Interviewer: Which surface of the target does this nanobody cover?

Designer: A helix, a neighbouring strand and the adjoining loops of a DUF1828 domain-containing protein from Lapidilactobacillus dextrinicus. The complexes are modelled, and every binding outcome is predicted from them rather than measured.

Interviewer: The target sequence is: MQTITKQTTIRWVKQRLKHGNFKQITLLTFKKDRQIIINDDDGLFSLDEQGYQQVSYTDLDQQAVIKLLKKLLVVEFPRSHTIYVQVIEK

The starting nanobody, numbered sequentially rather than by an antibody scheme, is: QVQLQESGGGLVQAGGSLRLSCAASGSSISDNSVTWYRQAPGKQREWVATMWYDTLIVYASSVEGRFTLSRDNAKNTVYLQMNSLKPEDTAVYYCNLHHGKEIYWGQGTQVTVSS

This is the structural model for those sequences.
């Protein structure tokens, strides 16, 4: 399973959103007990928060995904330095 | 039984203000996330803003600086203060609430901004 740093996560996700080369990105804590799932449905995104909160965000453009993710990294990954990443390609 | 009721919509001139309310019963807003969406006729529904239970708030770029979320826990109500309204803000505004894995939606309130 690939890893990225919490500090670089936003830039990494921005690149993936821009290229549109995924069906799903999953970001996980080290213990894999909390996760954020980003789905691409032909350029309309959704985000599933599965951790301290369980919330689904739908009908998102790229900018909305990034705005939400910035806050969700604080909420769900407060002590993380390293984040596990799983990507399902198109 | 969780129920949500939006109110406060109406007709307003561009540059004006409205305050929308999302009143909840059957579940506390302080324990849950509340999100506003809007949908104009013939357009894709659009995420507007989310308030998490611990007072963290995020806004869509299209409304940031003009819209403000707040809550009154005693009234179990979330407010969306909309200032500097534009015709592009014309839509039915919906709130939803996540309670565990269940999602509850209000019926919507119409906002119409005339030029």
């Amino acid at each position: 399973m690939q890893t990225i740093t919490k500090q670089t996560t936003i830039r990494w996700v921005k690149q993936r959103l821009k290229h549109g080369n995924f069906k799903q990105i999953t970001l996980l804590t080290f213990k894999k007990d909390r996760q954020i799932i980003i789905n691409d449905d032909d350029g309309l995104f959704s985000l599933d928060e599965q951790g301290y909160q369980q919330v689904s965000y739908t009908d998102l453009d790229q900018q909305a995904v990034i705005k939400l993710l910035k806050k969700l990294l604080v909420v769900e990954f407060p002590r993380s330095h390293t984040i596990y990443v799983q990507v399902i390609e198109k | 039984q969780v129920q949500l009721q939006e109110s406060g919509g109406g007709l307003v001139q561009a540059g004006g203000s409205l305050r929308l309310s999302c009143a909840a019963s059957g579940s506390s807003i302080s324990d849950n996330s509340v999100t506003w969406y809007r949908q104009a006729p013939g357009k894709q529904r659009e995420w507007v803003a989310t308030m998490w239970y611990d007072t963290l708030i995020v806004y869509a770029s299209s409304v940031e600086g003009r819209f403000t979320l707040s809550r009154d826990n005693a009234k179990n109500t979330v407010y969306l203060q909309m200032n500097s309204l534009k015709p592009e803000d014309t839509a039915v505004y919906y709130c939803n609430l996540h309670h565990g894995k269940e999602i509850y939606w209000g019926q919507g309130t119409q906002v119409t901004v005339s030029s």

How do they meet?

Designer: The binder's framework residues Tyr37, Gln44 and Arg45 hydrogen-bond to the target's Thr58 and Asp59. Binder Trp47, Trp52 and Val58 lie against the helix, while His98, in CDR3, meets the strand.

Interviewer: Claim: Leu56Val, in CDR2, makes a better binder. Agree or disagree?

Designer: Disagree; it's predicted to be about equal, so the starting design remains the incumbent, our best so far. Leucine grazes target Val75, whereas valine rests against Lys71, apparently an even trade.

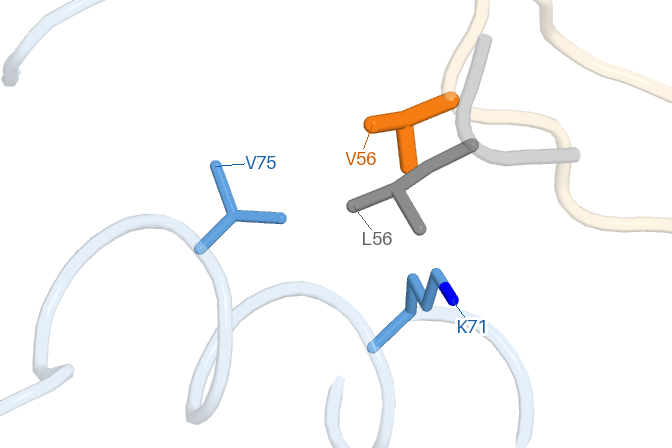
Leu56Val near target Lys71 and Val75, with the old side chain gray, the new one orange and target residues blue. In every panel, a dashed line is a polar contact in that particular model; the text follows the consensus of the predictions, so the two can differ.

Interviewer: Val58Tyr in CDR2, with His98Trp and Lys101Leu in CDR3: keep or toss?

Designer: Toss; predicted binding is far worse. Val58 sits against target Lys67 and Lys71, His98 against Val55 and Ser56, and Lys101 against Gln54. The candidate has no reliable placement, and no single substitution can be blamed.

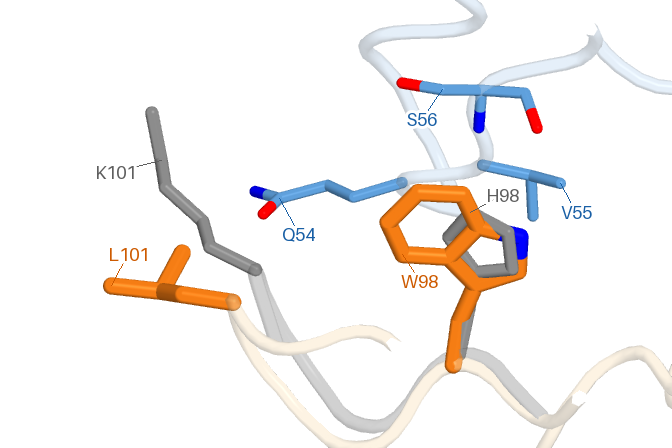
His98Trp and Lys101Leu beside target Gln54, Val55 and Ser56.

Interviewer: Is Gly100Trp, in CDR3, expected to increase affinity?

Designer: No; a large decrease is expected. Glycine only brushes target Gln54, and with tryptophan the binder's position becomes uncertain. Perhaps the loop cannot accommodate such a large ring.

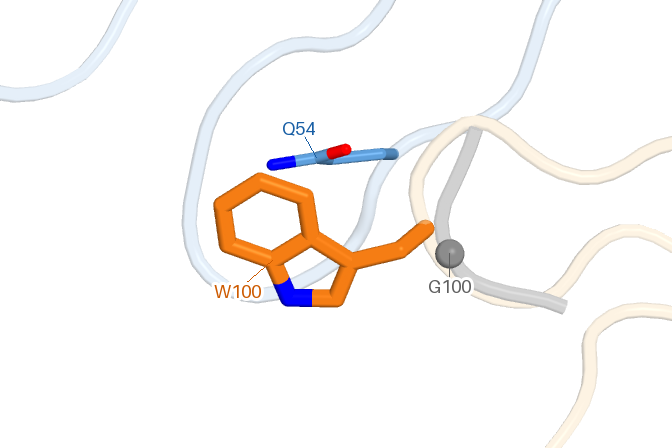
Gly100Trp beside target Gln54.

Interviewer: Claim: Leu56Asp and Tyr59Trp in CDR2, plus Gly100Gln, beat the incumbent. Agree?

Designer: Disagree; modelled binding is worse. Asp56 gains salt bridges to target Lys67 and Lys71, but Trp59 loses the backbone hydrogen bond to Lys67, and Gln100 makes no lasting contact. The binder shifts, breaking framework hydrogen bonds to target Thr58 and Asp59, which may outweigh the new charge pairs.

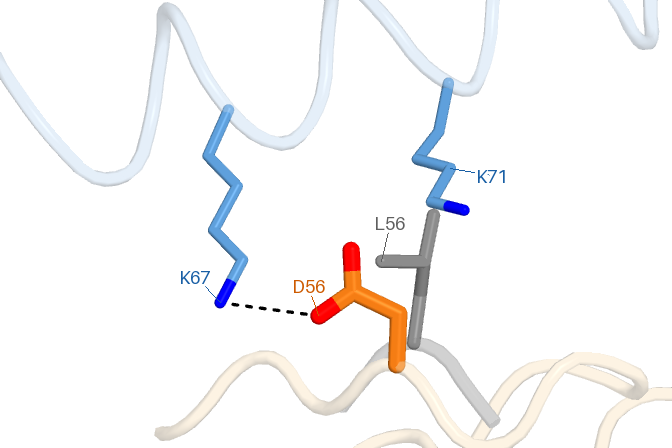
Leu56Asp with target Lys67 and Lys71.

Interviewer: Ser33Leu in CDR1, with Tyr59Asp and Lys101Thr: keep or toss?

Designer: Toss; computed binding worsens greatly. In the incumbent, these positions contact target Gln53, Lys67 and Gln54, respectively. Leucine cannot make serine's side-chain hydrogen bond, but without a trustworthy complex the cause stays open.

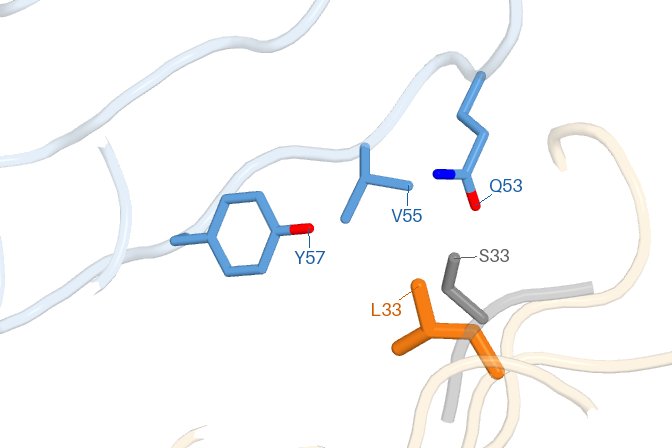
Ser33Leu near target Gln53, Val55 and Tyr57.

Interviewer: Should Ile103Val, in CDR3, raise affinity?

Designer: Yes, an increase is expected, and this candidate becomes the incumbent. Isoleucine hardly reaches target Ser56, and the shorter valine has no consistent partner on the target. The contacts don't explain the gain.

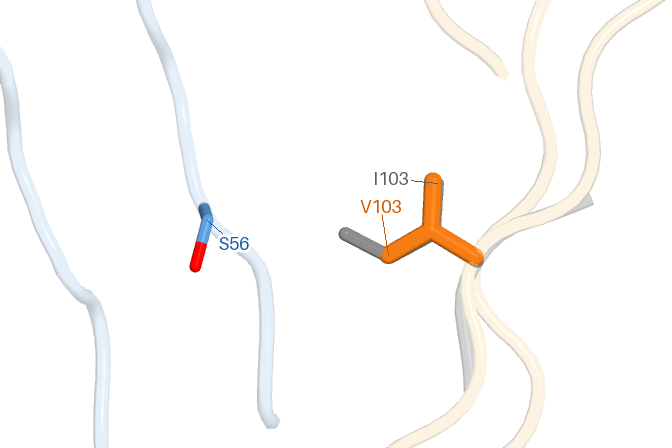
Ile103Val near target Ser56.

Interviewer: Claim: adding only Gly100Gln improves on that. Agree or disagree?

Designer: Disagree; the prediction is about level, so glycine stays. Its faint contact with target Gln54 gives way to nothing steady. Unlike tryptophan, flexible glutamine may simply move out of the way.

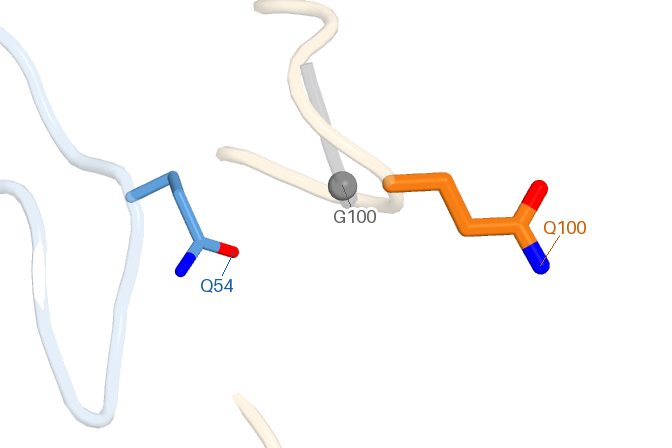
Gly100Gln near target Gln54.

Interviewer: Ser33Tyr, Ile57Tyr and His98Thr, one in each CDR: keep or toss?

Designer: Toss; predicted binding falls sharply. Ser33 hydrogen-bonds to target Gln53, His98 bonds to the backbone of Ser56, and Ile57 skims Lys71. The candidate can't be placed confidently, so added bulk and lost bonds are only possible explanations.

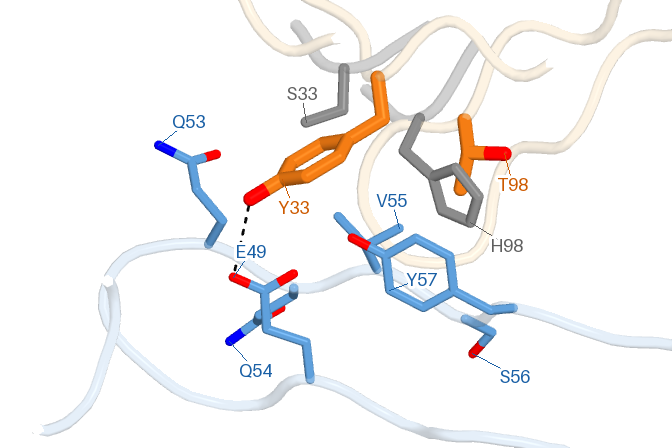
Ser33Tyr and His98Thr with target Glu49 and Gln53 through Tyr57.

Interviewer: Is Glu102Arg, in CDR3, expected to strengthen binding?

Designer: No; a large drop is expected. The glutamate has no regular target contact, yet the arginine candidate lacks a dependable pose. Reversing the charge might disturb the loop, but the contacts offer no answer.

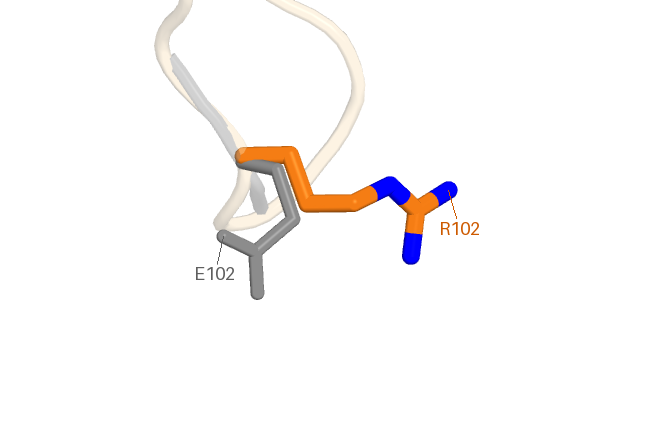
Glu102Arg, with no target residue close enough to be drawn.

Interviewer: Claim: Trp52Met, in CDR2, outdoes the incumbent. Agree or disagree?

Designer: Agree; it's predicted to bind far better and is carried forward with Val103. Tryptophan hydrogen-bonds to target Glu49 and Tyr57 and presses against Gln53, Tyr57, Leu68, Lys71 and Leu72. Methionine keeps only the packing against Tyr57, Lys71 and Leu72.

Elsewhere, binder Asp31 gains a backbone hydrogen bond to target Gln53, while binder Tyr37 and Leu56 settle against Thr58 and Val75, respectively. A slimmer, flexible side chain may let the surrounding interface fit more closely.

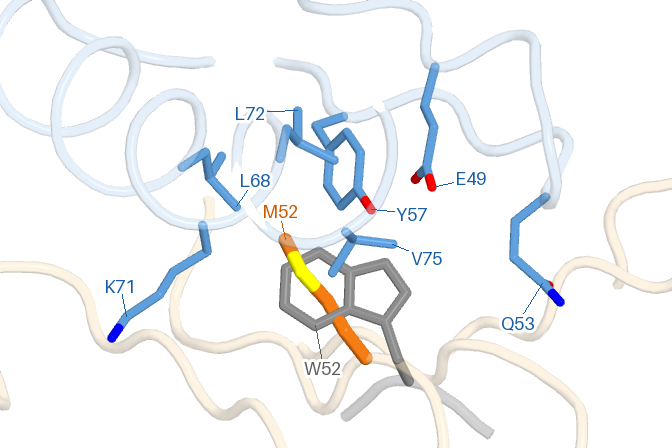
Trp52Met among target Glu49, Gln53, Tyr57, Leu68, Lys71, Leu72 and Val75.

Interviewer: Thr35Ser in CDR1, with Ile57Val and Val58Ile in CDR2: keep or toss?

Designer: Toss; modelled binding is much weaker. Thr35 and Ile57 only graze target Tyr57 and Lys71, whereas Val58 nestles against Lys67, Leu68 and Lys71. Isoleucine might overfill that spot, but the candidate has no convincing pose and the three effects can't be separated.

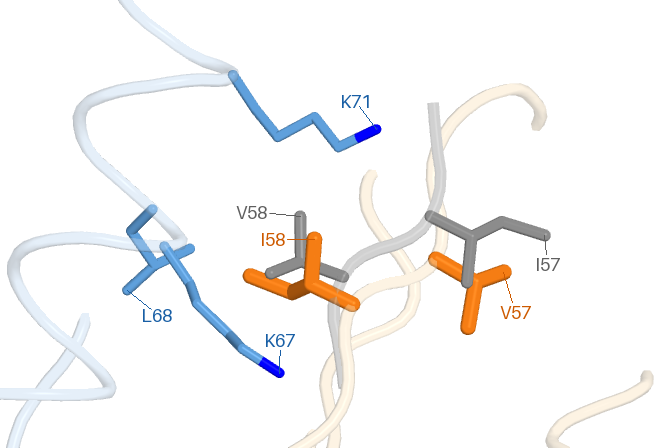
Val58Ile and Ile57Val beside target Lys67, Leu68 and Lys71.

Interviewer: Would you expect Leu56Met to increase affinity?

Designer: No; little change is expected, and leucine stays. Both side chains lie against target Val74 and Val75. Methionine also reaches Lys71, with no evident benefit.

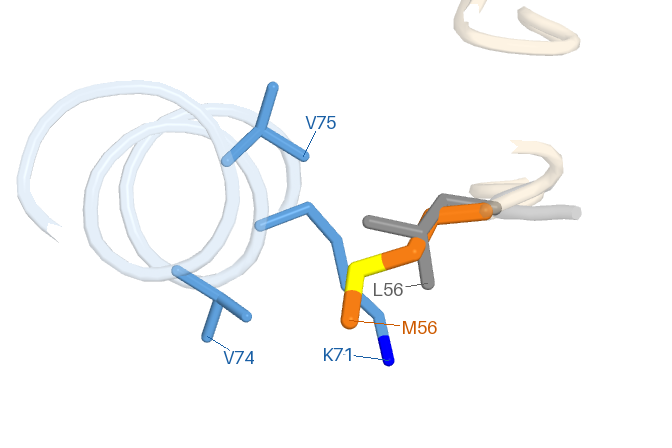
Leu56Met with target Lys71, Val74 and Val75.

Interviewer: Claim: Leu56Asp by itself beats the incumbent. Agree?

Designer: Disagree; computed binding is about equal, so it isn't adopted. Aspartate gives up leucine's packing and just brushes target Lys71 and Val75, without the earlier salt bridges. Hydrophobic contact here seems dispensable.

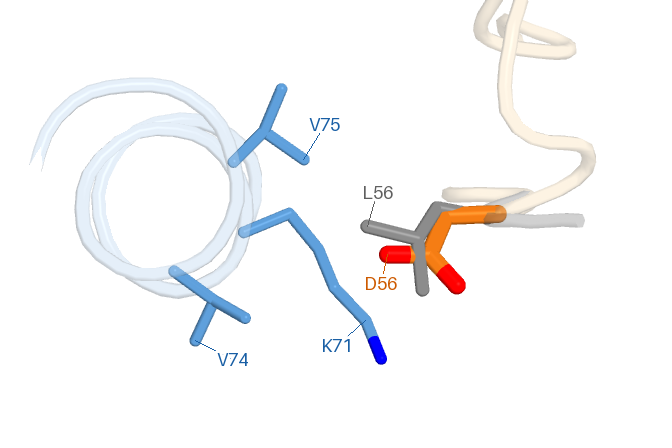
Leu56Asp with target Lys71, Val74 and Val75.

Interviewer: Met52Gln: keep or toss?

Designer: Either; predicted binding is essentially unchanged, and methionine stays. Glutamine trades packing on the helix for hydrogen bonds to target Glu49 and Tyr57 and contact with Gln53. Since a polar and a nonpolar side chain do equally well, their advantage over tryptophan may be size or flexibility.

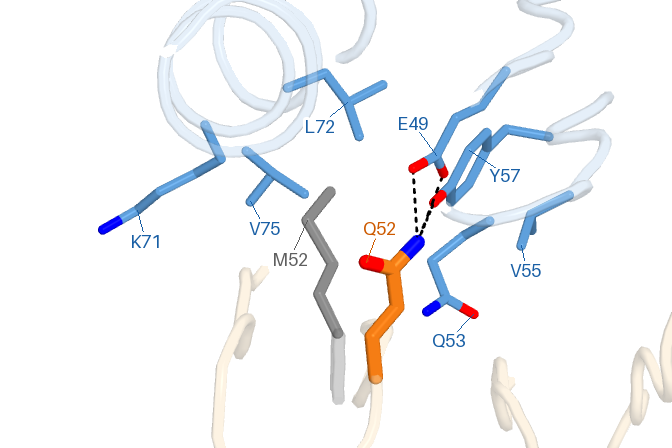
Met52Gln among target Glu49, Gln53, Tyr57, Lys71 and Leu72.

Interviewer: Are Tyr53Asn, Leu56Thr and Tyr59Asp, together in CDR2, expected to increase affinity?

Designer: Yes, an increase is expected, and all three join the incumbent. Binder Asn53 loses tyrosine's packing against target Gln53, while Thr56 lies against target Lys71 and Val75. Binder Asp59 keeps the backbone hydrogen bond to target Lys67 and adds a salt bridge to it.

That charge pair plausibly helps, but it isn't isolated, and Tyr59Asp also appears in an earlier candidate predicted to be far worse.

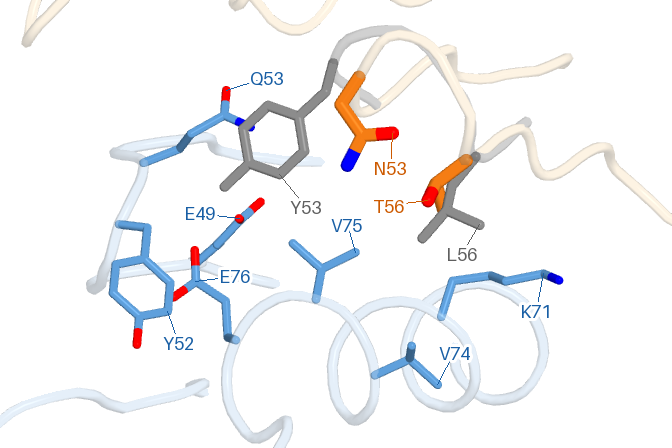
Leu56Thr and Tyr53Asn near target Gln53, Lys71, Val74 and Val75.

Interviewer: Claim: His98Trp alone improves on this incumbent. Agree or disagree?

Designer: Disagree; it's predicted to be about equal, so histidine stays. Tryptophan keeps the packing against target Val55 and Ser56 and adds Gln54, but loses the hydrogen bond to Ser56's backbone. Those changes may cancel out.

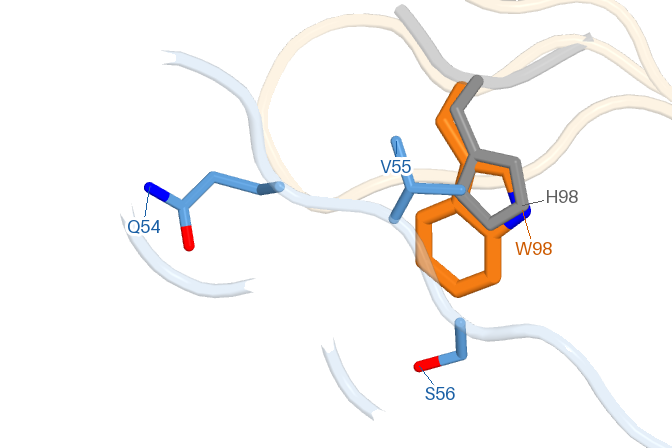
His98Trp beside target Gln54, Val55 and Ser56.

Interviewer: Which design comes out best overall?

Designer: The one carrying Trp52Met, Tyr53Asn, Leu56Thr, Tyr59Asp and Ile103Val. It is predicted to bind far better than the starting nanobody, with a confidently modelled interface.

Its sequence is: QVQLQESGGGLVQAGGSLRLSCAASGSSISDNSVTWYRQAPGKQREWVATMMNDTTIVDASSVEGRFTLSRDNAKNTVYLQMNSLKPEDTAVYYCNLHHGKEVYWGQGTQVTVSS

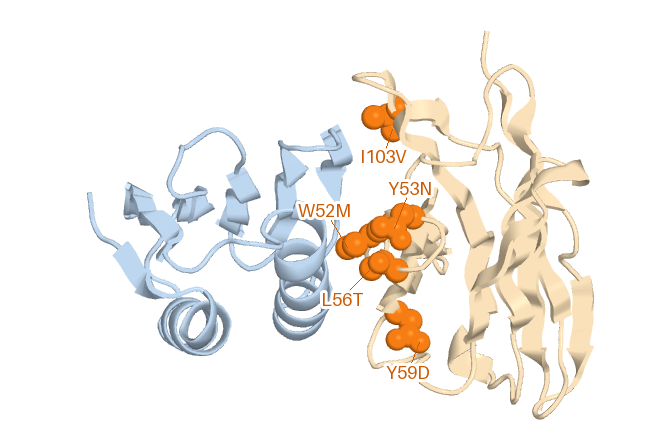
The whole final complex, with the target pale blue, the binder pale orange and the side chains that differ from the start as orange spheres.

Interviewer: So what does this target want from a binder?

Designer: The predictions favor nonpolar packing along the helix, bordered by polar contacts. Binder Trp47 covers target Leu60, Ala64 and Leu68, with binder Val58 alongside. The binder's acidic Asp59 and Glu64 pair with target Lys67, and its Tyr37, Gln44 and Arg45 hold the target's Thr58 and Asp59. The framework is never varied, so its importance is inferred from contacts alone.

At binder position 52, the clearest preference is for a medium, flexible side chain, methionine or glutamine, over tryptophan. Histidine or tryptophan at 98 can cover the strand, valine is favored over isoleucine at 103, and 56 accepts varied chemistry.

The predictions argue against tryptophan at 100, arginine at 102, and gaining salt bridges at the expense of framework hydrogen bonds. They also suggest caution with larger side chains at 33 and 58, although that evidence comes only from combined substitutions.